Editing a nanobody against carboxymuconolactone decarboxylase

The target is a bacterial carboxymuconolactone decarboxylase, with the sequence: MSRYENYSGRIVPRSAPFPDDIQQALDAIMRGNPPLVLFTTLARDPRLFFKFFAAGLLDRGNLTIRQREIVIDRITAQCGAEYEWGVHVATFAEAARLSGEQIRSLTSGTPDDTCWTDSERLLIRLCDSLHADCDVPEQLWDQLATTFTPEAILELLMLAGNYRTVSYLVRSLRLPTEPGAASFADYSGDTAGCTA

The starting nanobody, numbered sequentially along its chain, is: QVQLVESGGGLVQAGGSLRLSCAASRRTSSLNAMAWFRQAPGKEREFVAKILTYHGVTTYGDSVKGRFTISRDKGKNTVYLQMDSLKPEDTAVYYCAAFDRRESFGFIVSTTYWGQGTQVTVSS

Backbone model:
Amino acid sequence: MSRYENYSGRIVPRSAPFPDDIQQALDAIMRGNPPLVLFTTLARDPRLFFKFFAAGLLDRGNLTIRQREIVIDRITAQCGAEYEWGVHVATFAEAARLSGEQIRSLTSGTPDDTCWTDSERLLIRLCDSLHADCDVPEQLWDQLATTFTPEAILELLMLAGNYRTVSYLVRSLRLPTEPGAASFADYSGDTAGCTA
Amino acid sequence: QVQLVESGGGLVQAGGSLRLSCAASRRTSSLNAMAWFRQAPGKEREFVAKILTYHGVTTYGDSVKGRFTISRDKGKNTVYLQMDSLKPEDTAVYYCAAFDRRESFGFIVSTTYWGQGTQVTVSS
Repeated sequence: MSRYENYSGRIVPRSAPFPDDIQQALDAIMRGNPPLVLFTTLARDPRLFFKFFAAGLLDRGNLTIRQREIVIDRITAQCGAEYEWGVHVATFAEAARLSGEQIRSLTSGTPDDTCWTDSERLLIRLCDSLHADCDVPEQLWDQLATTFTPEAILELLMLAGNYRTVSYLVRSLRLPTEPGAASFADYSGDTAGCTA
Repeated sequence: QVQLVESGGGLVQAGGSLRLSCAASRRTSSLNAMAWFRQAPGKEREFVAKILTYHGVTTYGDSVKGRFTISRDKGKNTVYLQMDSLKPEDTAVYYCAAFDRRESFGFIVSTTYWGQGTQVTVSS
């Protein structure tokens, strides 16, 4: 109740108390911190909540952390989803070994930027093709199929789609950004160059 | 669990400077971001400055931009807030915050730690 007085988002999240199964899931994820607003918003409908969590693709799979984060950061930036982009950049850039230049390239650059390997350029081109056309043209498909296993390609497509769905949620619901997350301004030219 | 201890607060005349320190019980490089917030009497807590620990990117609140500088010791558990050209409006309790975000069970886990605060008073 009082947690969400003056809440600026479009759908007021569910307040405690939560059903036992939702509370157990939130406790396991948040480790004693208040749940993220995205999660408490989905908790308004337990069926949607558990389907969202069952579709998570941040566990060990067919992609490295670096490959996964390239796709997530590119898709969320293309969608303007600063909430989710910012949480991912702050959380995973180090584990993914993504430089500030590479984050800037994912956010506002192109796959032709010189900071990428050839296989990484394919991932960025994949994201761009899905964003523009919701499809993968024959030449790009052939390059992907030569470079990645069928299982990795399935996961890349599902990952891009999943984070477009997340982008719809965080943007359309006007979720306030999380403190301590990165912002697009952190990786714009002037701001990124001003770190001491 | 991370414990944060602020120090360096005190009384200073307008136009003066102070340097706040925040010691963390874990190395700051294992946290994703650290920040300073402040709260004046009768007001809500206000964002002051943030540093992303991996790339060292800094961000400032509009009211302090150009006057305050956040920094950290490489490989150490300490962040600093250098406060220059202090104004009476900067009088507040200053809180250190640390943000630990990790993957667990296929999701991002978020933990925020707060210090107990240090008083800064700027006299005219």

All structures and binding changes described here are computed predictions, unconfirmed by measurement.

The V57->L + R101->K + I108->E variant is predicted to bind far less tightly than the reference, the best design so far and initially the starting nanobody. In the reference, V57 in CDR2 rests on target D186 and Y187. In CDR3, R101 hydrogen-bonds to the backbone of target P179, and I108 lies against target V87, H88 and F92. The variant has no reliable bound model. A charge in that largely nonpolar patch is a plausible cause, but the edits cannot be separated.

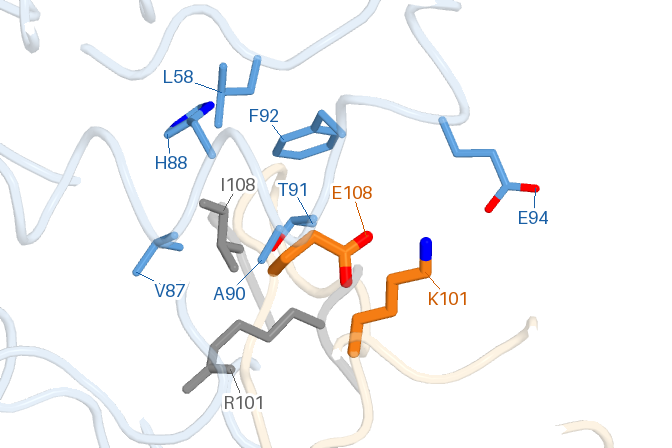
I108->E and R101->K near target V87, H88, T91 and F92, with old side chains gray, new ones orange and target residues blue. Here and below, any dashes link polar atoms that lie close in one sampled model; a bond that most other predictions lack is treated as absent in the text.

Y54->E + V109->G + S110->D probably impairs binding severely. Originally, Y54 in CDR2 covers target A93 and E94, V109 in CDR3 meets target I29 and M30, and the S110 backbone bonds to target N33. The variant cannot be placed with confidence. Lost nonpolar surface and a new acid beside target E94 could both contribute.

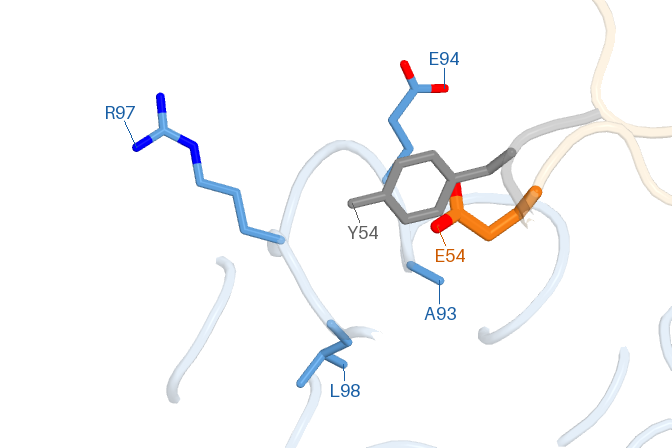
Y54->E near target A93, E94 and R97.

With R102->L + E103->M + G106->M, all in CDR3, predicted affinity falls far below the reference. E103 lies on target L58 and F92, whereas R102 only grazes target T91 and G106 skirts target G56, L58 and D59. The modelled placement becomes uncertain, so contacts cannot identify the damaging edit.

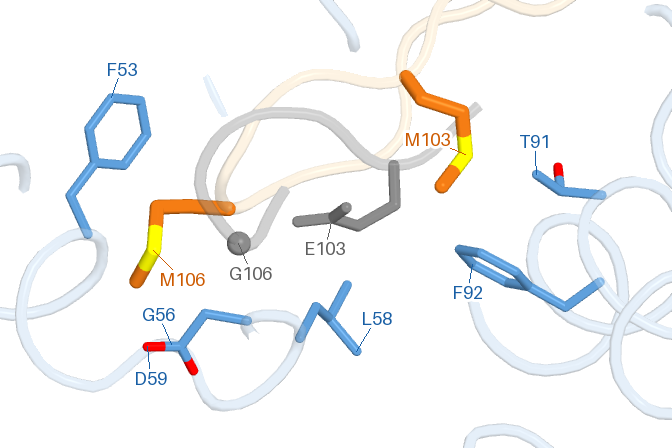
G106->M and E103->M near target G56, L58, D59 and F92.

The edit T111->D gives a binder expected to be about as tight as the reference. At this CDR3 position, aspartate keeps threonine's hydrogen bond to target N33 but gives up the packing against it, which apparently matters little. The reference is unchanged.

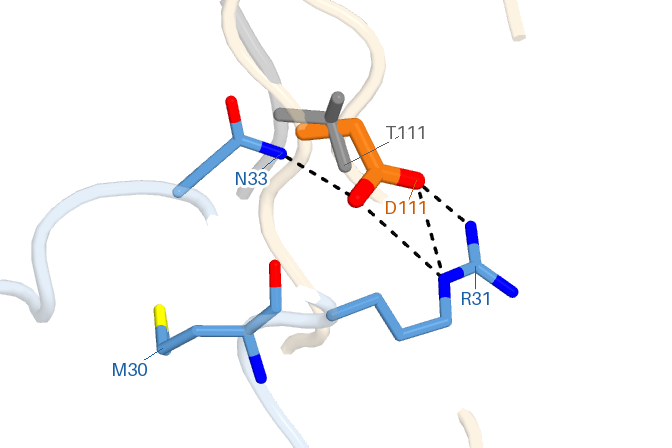
T111->D near target R31 and N33.

Against the reference, A33->T + E103->L + F107->V is predicted to be far better. In CDR1, T33 keeps alanine's contact with target G180 and adds a hydrogen bond to its backbone. L103 meets target L58 and F92 as glutamate did, but without bringing a charge to these nonpolar residues. V107 retains phenylalanine's contacts with target I29 and F53 and also reaches F39, suggesting a better fit. No edit can be credited alone, and all three pass into the new reference.

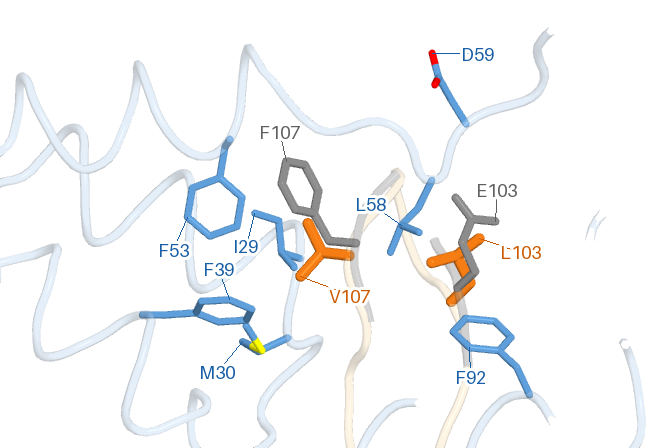
F107->V and E103->L among target I29, F39, F53, L58 and F92.

The R101->F variant is predicted to bind more tightly than the reference. Arginine touches target T91 and bonds to the backbone of target P179 and G180. Phenylalanine gives up those bonds but spreads across target V87, A90, T91, E178, G180 and A181. Burying a ring against these mostly small or nonpolar residues seems to repay the loss. This variant becomes the reference.

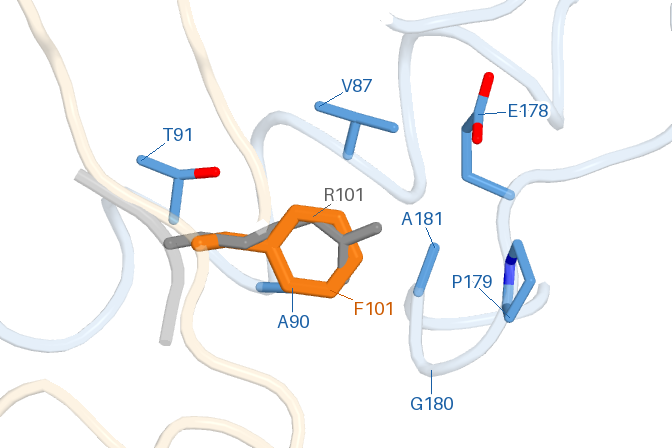
R101->F near target V87, A90, T91, G180 and A181.

H55->F probably impairs binding. This CDR2 histidine hydrogen-bonds to target Y187 and to the backbone of target L98 and G100. Phenylalanine fills the same site and additionally touches target A93 and I103, but its ring cannot make those bonds. The extra packing appears not to compensate for leaving polar groups without a partner, and the reference keeps H55.

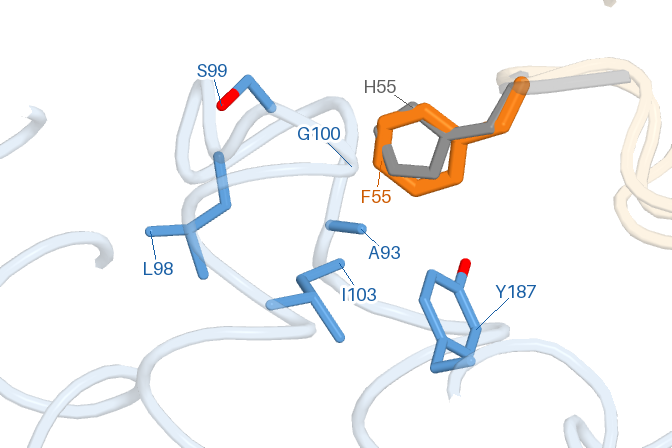
H55->F near target L98, G100, I103 and Y187.

For H55->N + F101->Y + L103->E, predicted affinity is greatly diminished. N55 keeps only the bond to target Y187, losing histidine's backbone bonds and packing. Y101 preserves most of the ring's contacts and bonds to the backbone of target P179. E103 loses target L58 and returns a charge to the side of target F92. The loss at position 55 fits the previous result, although any of these edits could contribute.

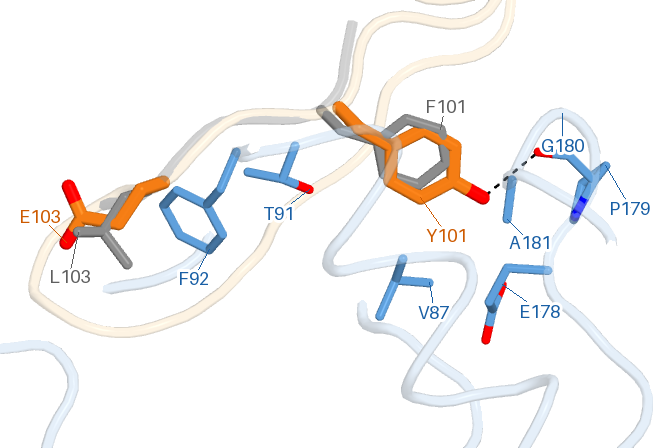
F101->Y and L103->E near target V87, T91, F92 and P179.

The edit S104->W yields a much looser binder in the prediction. Serine, in CDR3, bonds to the backbone of target I29. Tryptophan instead presses on target I29 and R31, while binder F105 loses its contact with R31. The large ring may disturb the loop, though these contacts do not fully explain so great a drop.

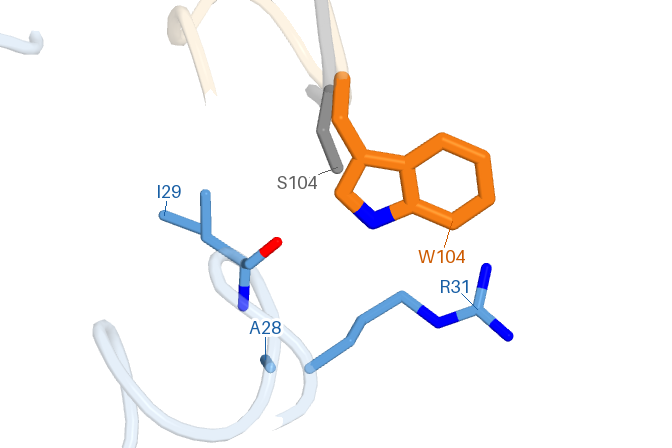
S104->W near target A28, I29 and R31.

Compared with the reference, N32->T is computed to be better. Threonine stays against target A90 but drops asparagine's bond to its backbone, so this CDR1 contact does not itself explain the gain. Elsewhere, binder K50 bonds to target S183, R102 bonds to target N33 and V107 reaches target M30, while S104 loses its bond to target I29. A subtle resettling of the loops may be responsible. T32 is carried into the new reference.

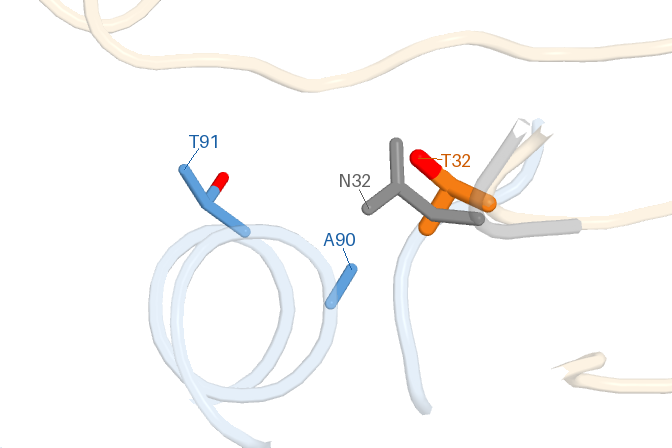
N32->T near target A90 and T91.

The G106->N variant is predicted to bind about as tightly as the reference. Glycine only brushes target L58, while asparagine reaches target D59. Binder I108 meanwhile loses touch with target L36, so the changes may cancel. The edit is not kept.

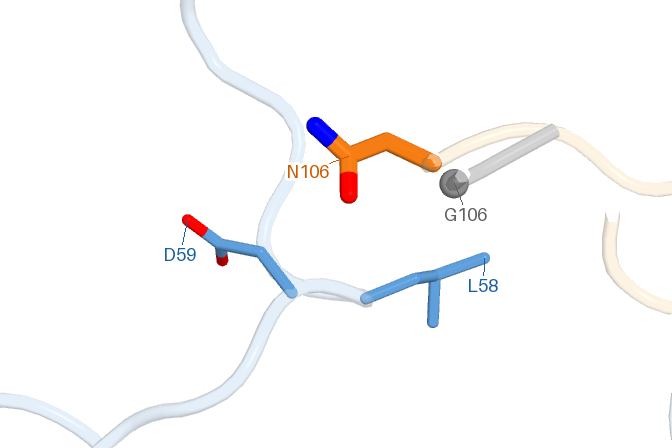
G106->N near target L58 and D59.

R102->Y + G106->N + S110->L probably makes no difference to binding. Y102 takes over arginine's bond to target N33, and N106 lies against target L58 and D59. L110 reaches target P179, whereas serine only skims target P34 and L36. Binder F105 shifts from target R31 to A28 and I29, and V107 loses target M30. Contacts seem to be traded without net benefit, and the reference stands.

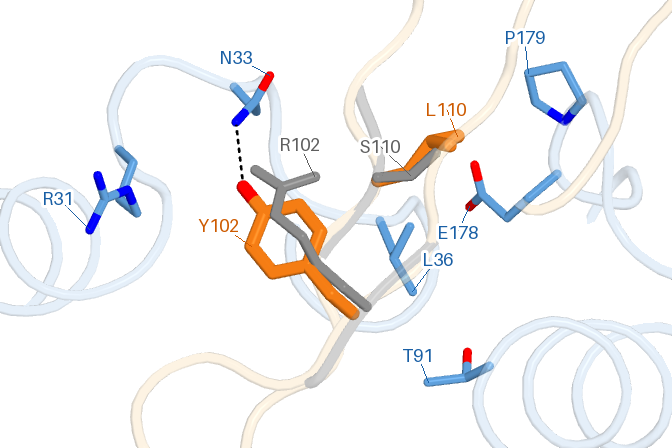
S110->L and R102->Y near target N33, L36 and P179.

With K50->R, predicted affinity is retained. At this CDR2 position, arginine preserves lysine's salt bridge to target D186 and hydrogen bond to target S183, but loses the bond to the backbone of target A181. Either positive side chain appears adequate, and lysine stays.

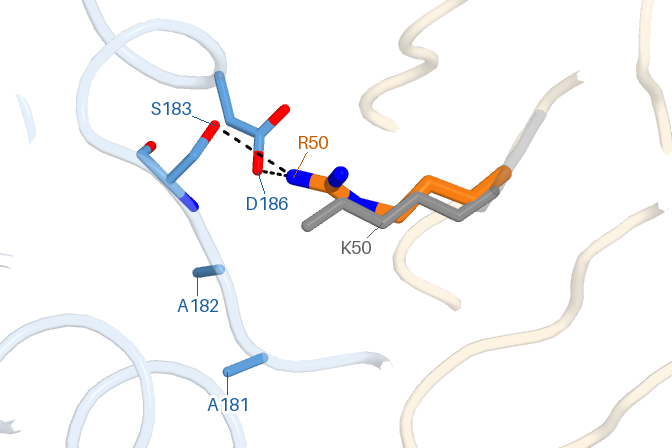
K50->R near target A181, S183 and D186.

The combination R102->Y + S104->V + T111->S is expected to bind as tightly as the reference. Y102 again replaces arginine's bond to target N33, and S111 bonds to that residue too, where threonine now makes only a glancing contact. V104 packs against target I29 and R31, the latter only grazed by serine. Binder F105 loses R31 here, as it does with W104, so tryptophan's bulk is a likelier explanation for the earlier drop than that lost contact. None of these edits is kept.

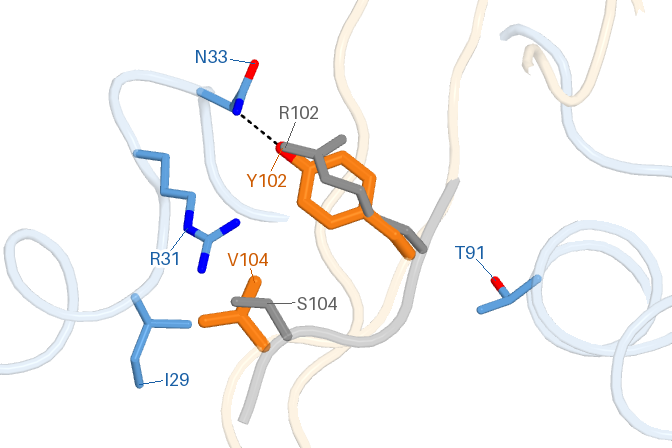
R102->Y and S104->V near target I29, R31 and N33.

Against the reference, T32->Y is predicted to be equivalent. Tyrosine extends beyond target A90 to V89 and A182 and bonds to target Y187. However, binder K50 loses its bonds to target A181 and S183, and L52 loses target A182. The ring seems to gain contacts at its neighbors' expense, and T32 remains.

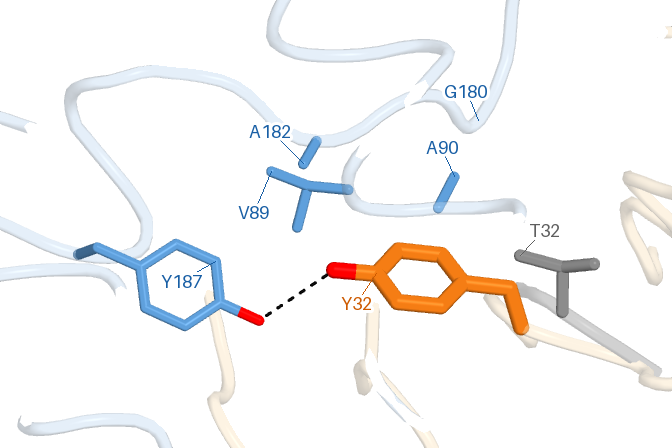
T32->Y near target V89, A90, A182 and Y187.

The T59->S variant is modelled as binding about as tightly as the reference. Both residues offer a hydroxyl from CDR2 to target D186, so threonine's methyl group appears dispensable. The reference retains threonine.

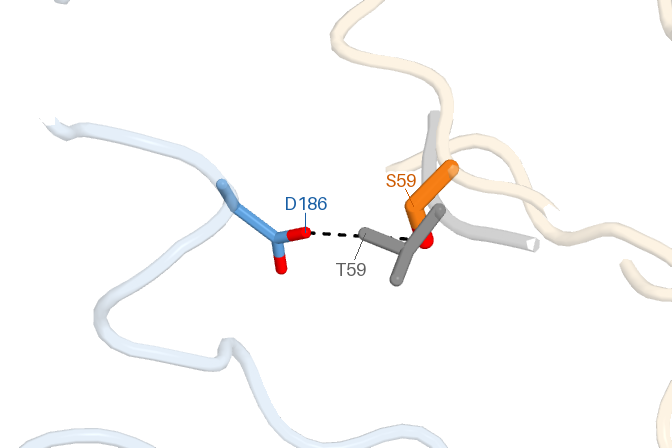
T59->S near target D186.

L103->T probably leaves binding unchanged. Threonine remains against target F92 but loses leucine's contact with target L58, while binder S104 gains a bond to target N33. A smaller uncharged residue thus seems sufficient here, and the edit is not adopted.

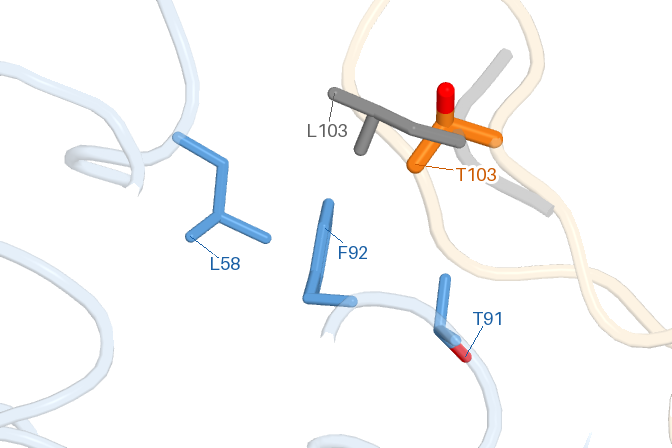
L103->T near target L58, T91 and F92.

The best design overall carries N32->T + A33->T + R101->F + E103->L + F107->V. It has a confidently modelled interface and is predicted to bind far more tightly than the starting nanobody.

Its sequence is: QVQLVESGGGLVQAGGSLRLSCAASRRTSSLTTMAWFRQAPGKEREFVAKILTYHGVTTYGDSVKGRFTISRDKGKNTVYLQMDSLKPEDTAVYYCAAFDFRLSFGVIVSTTYWGQGTQVTVSS

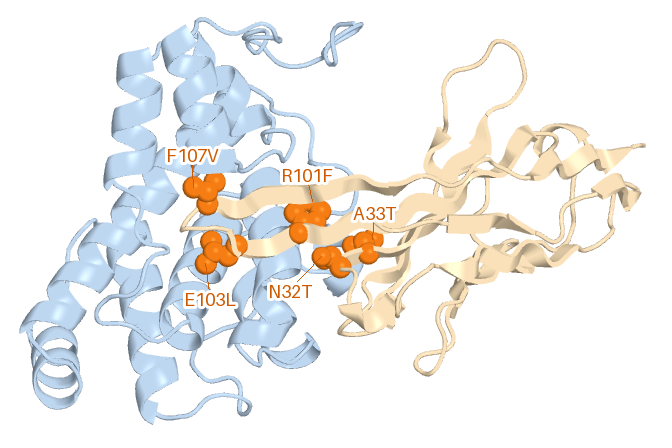
The whole final complex, with the target pale blue, the binder pale orange and side chains that differ from the start as orange spheres.

For this target, the predictions favor a largely nonpolar CDR3 contact surface. Binder F101 covers target V87, A90 and T91, L103 meets target F92, V107 fits among target I29, M30, F39 and F53, and I108 lies against target V87, H88 and F92. Of these, only F101 shows a predicted gain as a single edit, and position 103 also accepts threonine.

CDR2 is favored to supply polar partners: histidine at 55 for target Y187 and the L98 and G100 backbone, a positive side chain at 50 and a hydroxyl at 59 for target D186. In CDR1, the predictions favor threonine at 32 over asparagine, with tyrosine about equal, and the best design uses T33 to bond to target G180. Binder positions 102, 106, 110 and 111 tolerate some substitutions without a predicted benefit.

The clearest things to avoid are tryptophan at binder position 104 and a purely nonpolar ring at 55. Introducing acids at 54, 103 or 108 also looks unfavorable, although that evidence comes only from combined edits.